A nanobody against acyl carrier protein

A helical phenylalanine stood out at this site on acyl carrier protein from the Terrabacteria group, with leucine, methionine and several acidic side chains nearby. Every structure and binding outcome here came from computation rather than experiment.

Target sequence: MLERLQAVIADKLSVEVSEVTPEATFREDLGADSLDLFEVVMGIEEEFGISIENEDLEKIQTVGDALAYITDKQ

Starting nanobody: DVQLVESGGGLVQPGGSLRLSCAASGFTFGRSVSGWFRQAPGKEREFIGAINADGTTTYYEVSEKGRFTISRDNSKNTLYLQMNSLRPEDTAVYYCAAKARLPGIPERTYWGQGTLVTVSS

Modelled complex:
Amino acid sequence: MLERLQAVIADKLSVEVSEVTPEATFREDLGADSLDLFEVVMGIEEEFGISIENEDLEKIQTVGDALAYITDKQ
Amino acid sequence: DVQLVESGGGLVQPGGSLRLSCAASGFTFGRSVSGWFRQAPGKEREFIGAINADGTTTYYEVSEKGRFTISRDNSKNTLYLQMNSLRPEDTAVYYCAAKARLPGIPERTYWGQGTLVTVSS
């Protein structure tokens, strides 16, 4: 699960997979703007077959937060 | 050469409406996610919302919900922002943005030059 998530994030943000650590923040560490995050969310929804609520987006700040969210929704 | 050109800004009274347009060229617009941002004087640039490539999914920041509508017309390579019930605090430069992948270049966000919206009596 983590490996698949890391691949989606690295592709959408054009960063190396090695930078996509569970502790990395999307905005500060990975340099994502809000449009990048919209595209990452769509990529996660497609890869894992889940729906991410708009209200939950503020709670997802790190790669680890995203992994926890995906795990809870599956 | 990627270009995003905003238009439709201007002076409008409180309670009024404006429709902004963003003409896109130099990339495959219909395959790109796009969105609108704004920057008021002395403030950080603020995200308004986004729309996916075929226009079937939109996202809006909670504070702007219900007043602003993002749409696109891929046959005209144009992104739109409909703004209703405008308030003086909506005064800002409005920017169009798109994620595009060009040959040999990693996908990145491209920005327009902005169009000024002034809401004042």
């Amino acid at each position: 699960m983590l490996e698949r998530l890391q691949a989606v994030i690295a592709d959408k943000l054009s960063v190396e997979v090695s930078e996509v650590t569970p502790e990395a923040t999307f905005r500060e560490d990975l340099g994502a703007d809000s449009l990048d995050l919209f595209e990452v969310v769509m990529g996660i929804e497609e890869e894992f077959g889940i729906s991410i609520e708009n209200e939950d987006l503020e709670k997802i700040q790190t790669v680890g937060d995203a992994l926890a969210y995906i795990t809870d929704k599956q | 050469d990627v270009q995003l050109v905003e238009s439709g800004g201007g002076l409008v009274q409180p309670g009024g409406s404006l429709r902004l347009s963003c003409a896109a060229s130099g990339f495959t617009f219909g395959r790109s996610v796009s969105g609108w941002f704004r920057q008021a004087p002395g403030k950080e640039r603020e995200f308004i919302g986004a729309i996916n490539a075929d226009g079937t999914t939109t996202y809006y920041e909670v504070s702007e919900k219900g007043r602003f509508t993002i749409s696109r017309d891929n046959s005209k390579n144009t992104l739109y922002l409909q703004m209703n019930s405008l308030r003086p605090e909506d005064t800002a430069v409005y920017y169009c943005a798109a994620k595009a992948r060009l040959p040999g270049i990693p996908e990145r966000t491209y920005w327009g030059q902005g169009t000024l919206v002034t809401v004042s009596s």

Numbering ran sequentially along each chain, not by an antibody scheme. Initially, binder V33, A50, N52, T57 and Y59 surrounded target F38, while framework residues F37 and F47 rested on target S34. In CDR3, K99 formed salt bridges with target D36 and E39. All swaps were in the binder.

Trial 1 was R31Y/P106G. R31 in CDR1 had no lasting target contact, and P106 in CDR3 grazed target S14. Under these swaps, predicted affinity hardly moved, and the start remained the running best. Neither new residue added a contact, suggesting peripheral positions, although binder K99 lost its hydrogen bond to target K12 and its bridge to E39.

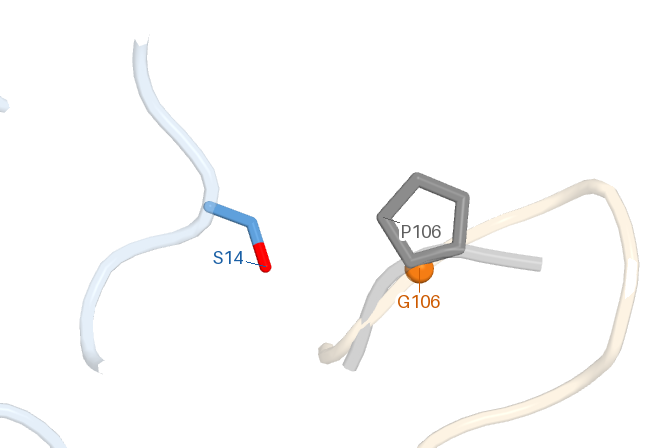
P106G beside target S14, with the old side chain gray, the new one orange and target residues blue. Throughout, dashed lines are the polar contacts of just the one model drawn; some don't hold up in repeat predictions, and the text doesn't count them.

Trial 2 was G35F/P106T. G35 in CDR1 brushed target L35, and P106 brushed target S14. The computed effect was strongly unfavorable for binding. No reliable pose emerged, perhaps because a ring could not fit where glycine had been.

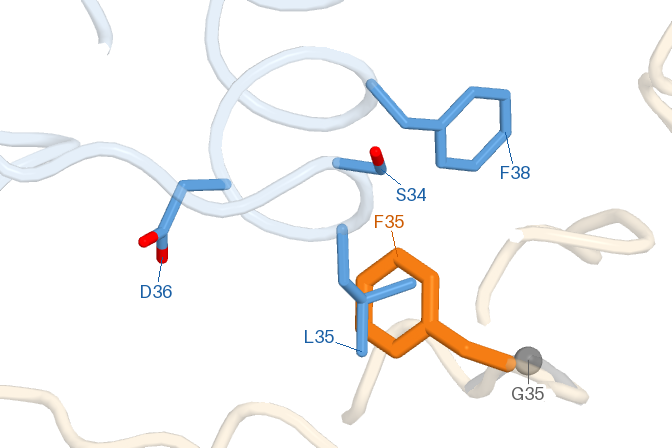
G35F laid onto the earlier pose, with target S34, L35, D36 and F38.

Trial 3 was V33I/T57I. V33 in CDR1 lay against target L35, F38 and E39, and T57 in CDR2 against target F38. As modeled, the pair appeared to leave binding essentially unaffected and was not kept. Both isoleucines retained those contacts and I33 also reached target M42, so extra hydrophobic bulk seemed to add little.

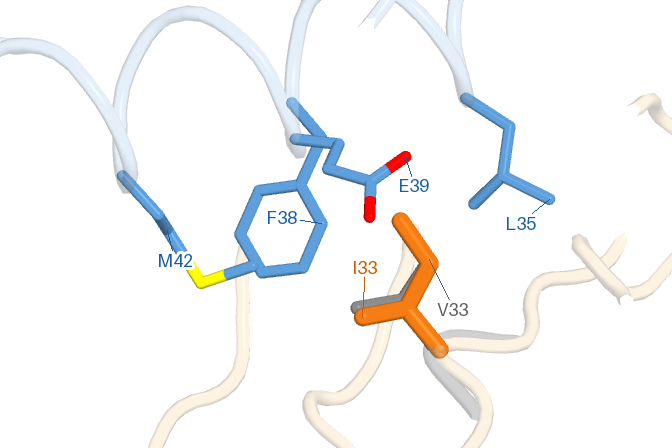
V33I with target L35, F38, E39 and M42.

Trial 4 was N52S/E107N. N52 in CDR2 rested on target F38 and M42. E107 in CDR3 hydrogen-bonded through its backbone to target S14, but its carboxylate sat near target E39. Predicted affinity moved upward, and this became the running best. S52 touched its neighbors only lightly, while N107 added hydrogen bonds to target E39 and the K12 backbone. Replacing charge repulsion with a neutral donor probably helped, though the swaps were not separated.

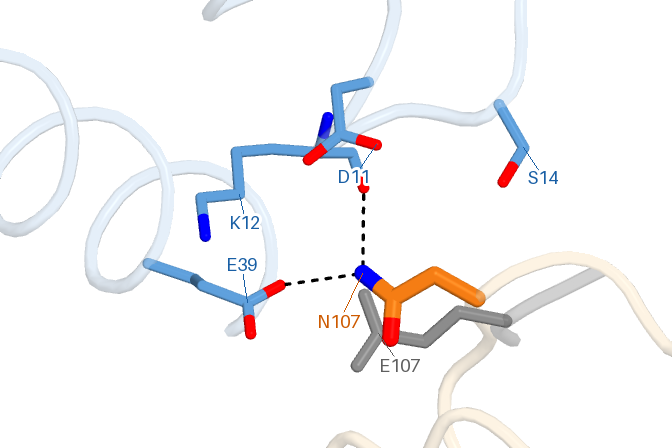
E107N with target D11, K12, S14 and E39.

Trial 5 was S34A/N107Y. Binder S34 in CDR1 skimmed target L35, and N107 bonded to target K12, S14 and E39. The computed effect was favorable, and both swaps were carried forward. A34 stayed marginal, while Y107 kept the bonds to target S14 and E39 and lay against K12 and E39. Binder K99 recovered its target K12 bond and E39 bridge, lost in trial 4. Either that recovery or the ring's packing could have contributed.

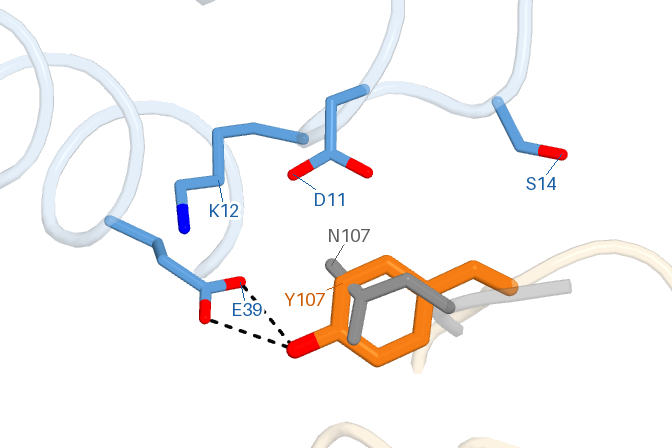
N107Y with target D11, K12, S14 and E39.

Trial 6 was G35D/Y107R. G35 grazed target L35, and Y107 engaged target K12, S14 and E39. The modeled pair appeared to impair binding severely, with no dependable pose. A carboxylate may have suited the space near target L35 poorly, but the arginine's share was unknown.

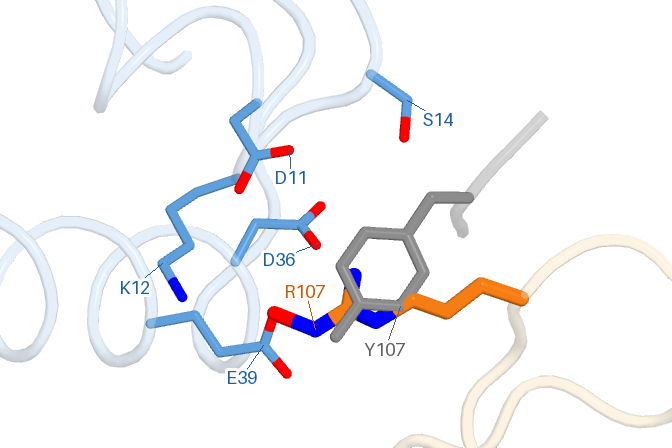
Y107R with target D11, K12, S14, D36 and E39.

Trial 7 was S52G/Y107G. S52 rested on target M42, and the Y107 side chain on target K12 and E39. Predicted affinity moved sharply downward. G52 made only glancing contact, and G107 retained just the backbone bond to target S14. Lost side-chain contacts and looser loops were plausible causes.

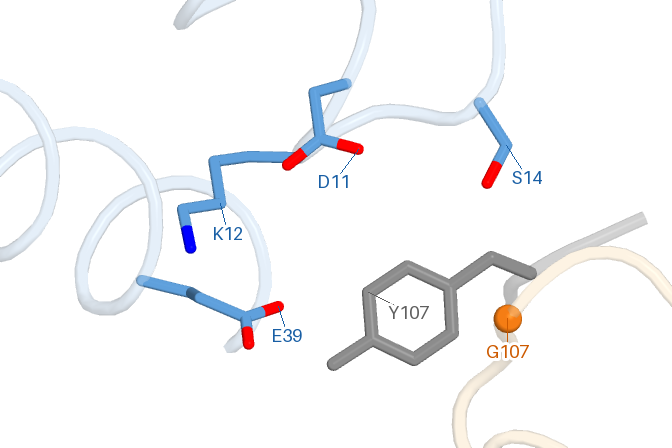
Y107G with target D11, K12, S14 and E39.

Trial 8 was Y107N/T109K. Y107 contacted target K12, S14 and E39, while T109 in CDR3 hydrogen-bonded to target D33. The predicted effect was favorable, giving a new running best. N107 regained its earlier hydrogen bonds, and K109 lay along target D33 and L35, forming salt bridges with D33 and D36. A flexible cation between these aspartates likely helped, since the other swap merely restored an earlier residue.

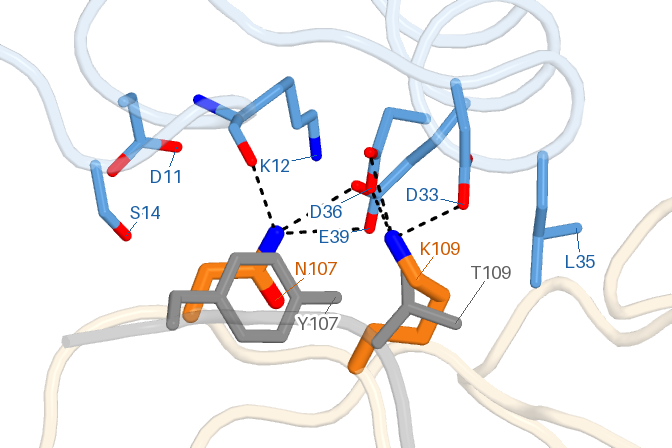
Y107N/T109K with target D11, K12, S14, D33, L35, D36 and E39.

Trial 9 was G35I/A50R. G35 lightly touched target L35, and A50 in CDR2 sat against target F38. In the model, the pair appeared to weaken binding greatly. No trustworthy pose was found, and either larger side chain might have crowded the target's hydrophobic patch.

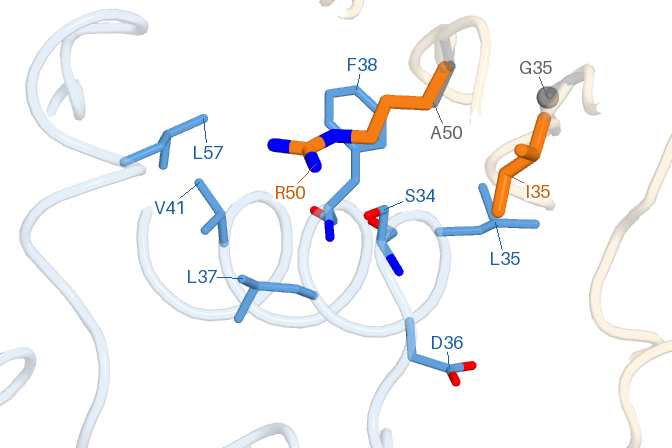
G35I/A50R laid onto the earlier pose, with target residues including L35, F38 and V41.

Trial 10 was R101G/K109Y. In CDR3, R101 formed a salt bridge with target D11, as K109 did with target D33 and D36. Under these swaps, predicted affinity fell steeply. The pose was uncertain, but removing both positive charges presumably spoiled the match to an acidic surface.

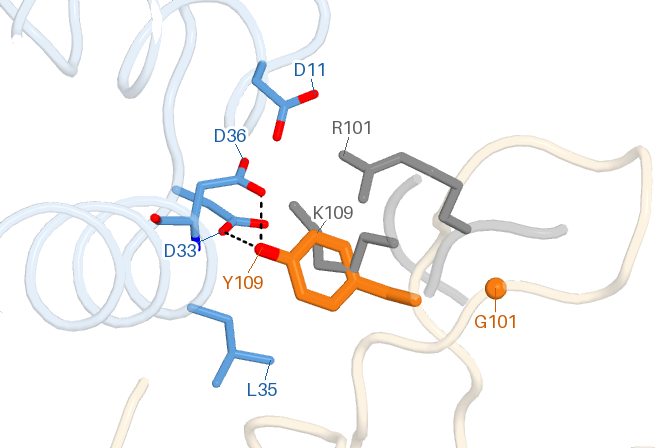
R101G/K109Y with target D11, D33, L35 and D36.

Trial 11 was P106H/K109H. P106 skimmed target S14, and K109 bridged target D33 and D36. The computed effect was strongly unfavorable. H106 settled against target S14, while H109 offered the aspartates only hydrogen bonds and lost contact with target L35. Shorter and mostly neutral, histidine seemed a poor substitute for lysine, though H106 could also have mattered.

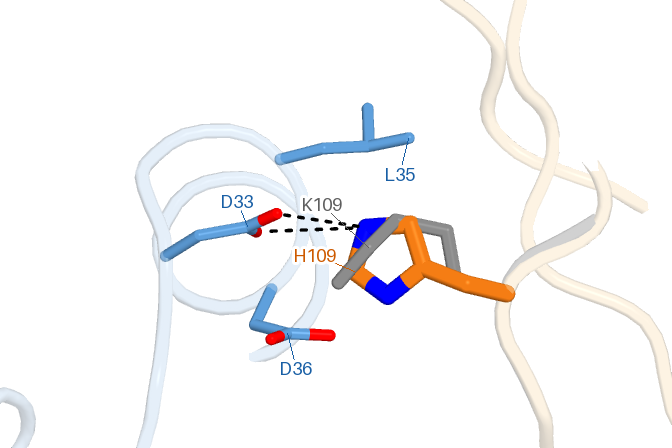
K109H with target D33, L35 and D36.

Trial 12 was I51F/T57V, both in CDR2. I51 grazed target F38, and T57 lay against target F38 and M42. As modeled, the pair appeared to impair binding heavily. The contacts were unchanged and did not explain the loss.

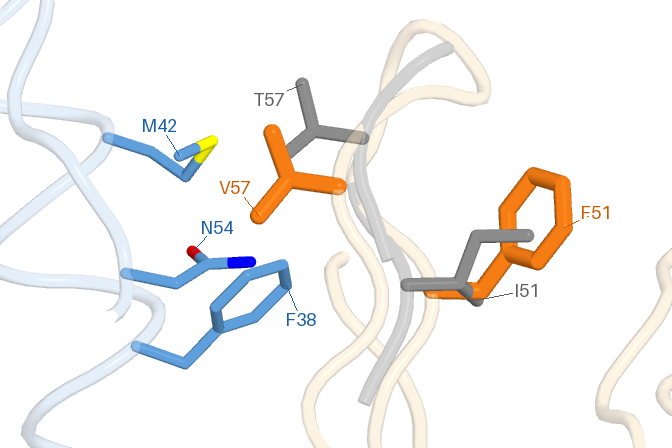
I51F/T57V with target F38, M42 and N54.

Trial 13 was T57Q/A98I. T57 rested on target F38 and M42, and A98 in CDR3 brushed target L35. Predicted affinity stayed about level, and the running best was retained. Q57 gave up target F38 but hydrogen-bonded to E45, possibly an even trade, while I98 remained marginal.

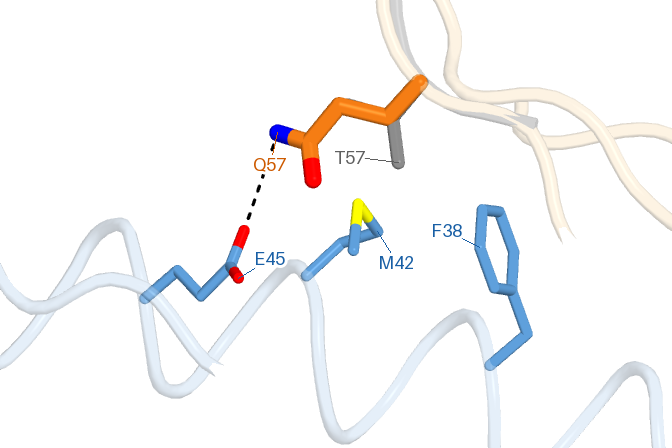
T57Q with target F38, M42 and E45.

Trial 14 was P106G/K109T. P106 grazed target S14, and K109 engaged target D33, L35 and D36. The computed effect was unfavorable. G106 added nothing, and T109 made hydrogen bonds in place of salt bridges. Because P106G had been tolerated in trial 1, the lost charge was the likelier cause.

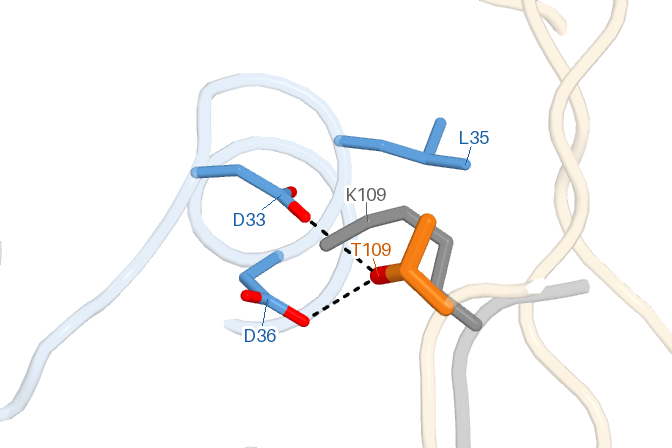
K109T with target D33, L35 and D36.

Trial 15 was T57I/N107R. T57 touched target F38 and M42, and N107 bonded to target K12, S14 and E39. The modeled pair appeared to weaken binding. I57 kept the same partners, while R107 gained salt bridges to target D11 and E39 but approached the positive K12. With T57I tolerated in trial 3, that repulsion may have outweighed the new bridges.

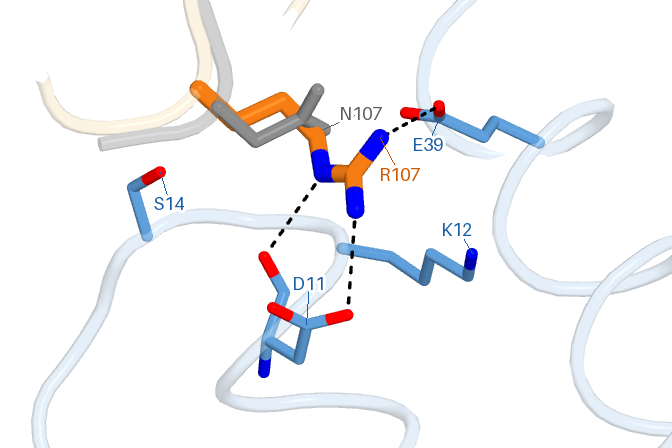
N107R with target D11, K12, S14 and E39.

Trial 16 was A34F/A98M. Both alanines lightly touched target L35. Under these swaps, predicted affinity moved downward. The larger residues still only grazed that leucine, so the contacts offered no explanation.

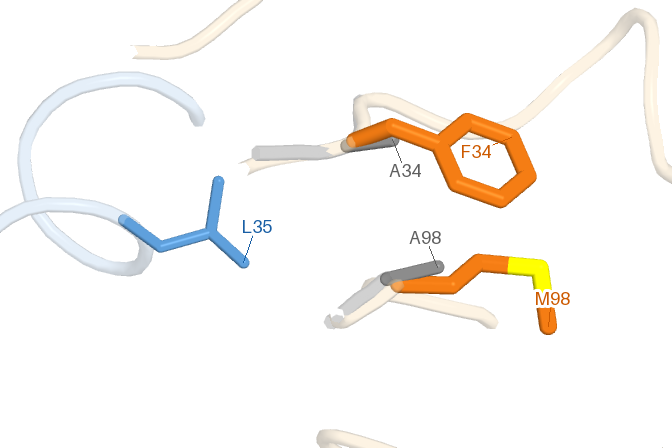
A34F/A98M with target L35.

The overall best came from trial 8 and carried S34A/N52S/E107N/T109K. It had a confidently modeled interface and was predicted to bind far better than the start.

Final nanobody: DVQLVESGGGLVQPGGSLRLSCAASGFTFGRSVAGWFRQAPGKEREFIGAISADGTTTYYEVSEKGRFTISRDNSKNTLYLQMNSLRPEDTAVYYCAAKARLPGIPNRKYWGQGTLVTVSS

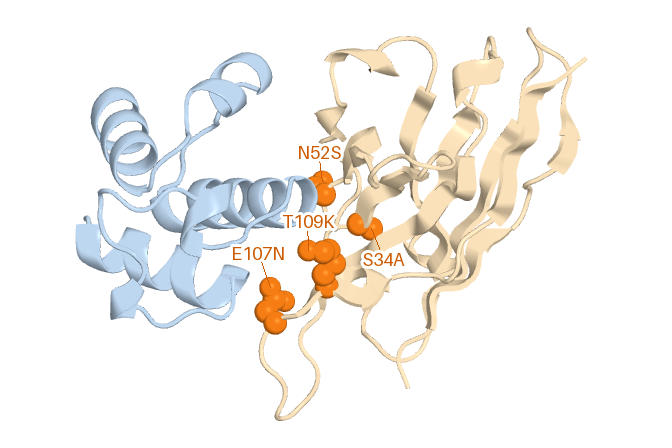
The final complex, with the target pale blue, the binder pale orange and side chains changed from the start as orange spheres.

The predictions favored a hydrophobic center bordered by well-placed positive charges. Binder V33, A50, S52, T57 and Y59 enclosed target F38 with mostly compact side chains, while aromatic F37 and F47 covered target L35. Binder K99, R101 and K109 met the target's acidic residues, and designs with lysine at 109 outperformed those relying on hydrogen bonds there. Binder position 107, between oppositely charged target K12 and E39, suited a neutral hydrogen-bond donor such as asparagine or tyrosine.

Because swaps came in pairs, individual preferences remained inferences. Within that limit, the predictions favored keeping glycine at binder position 35 and avoiding charge at 107, glycines at 52 and 107, loss of the CDR3 cations, and added bulk at 34, 50 or 51.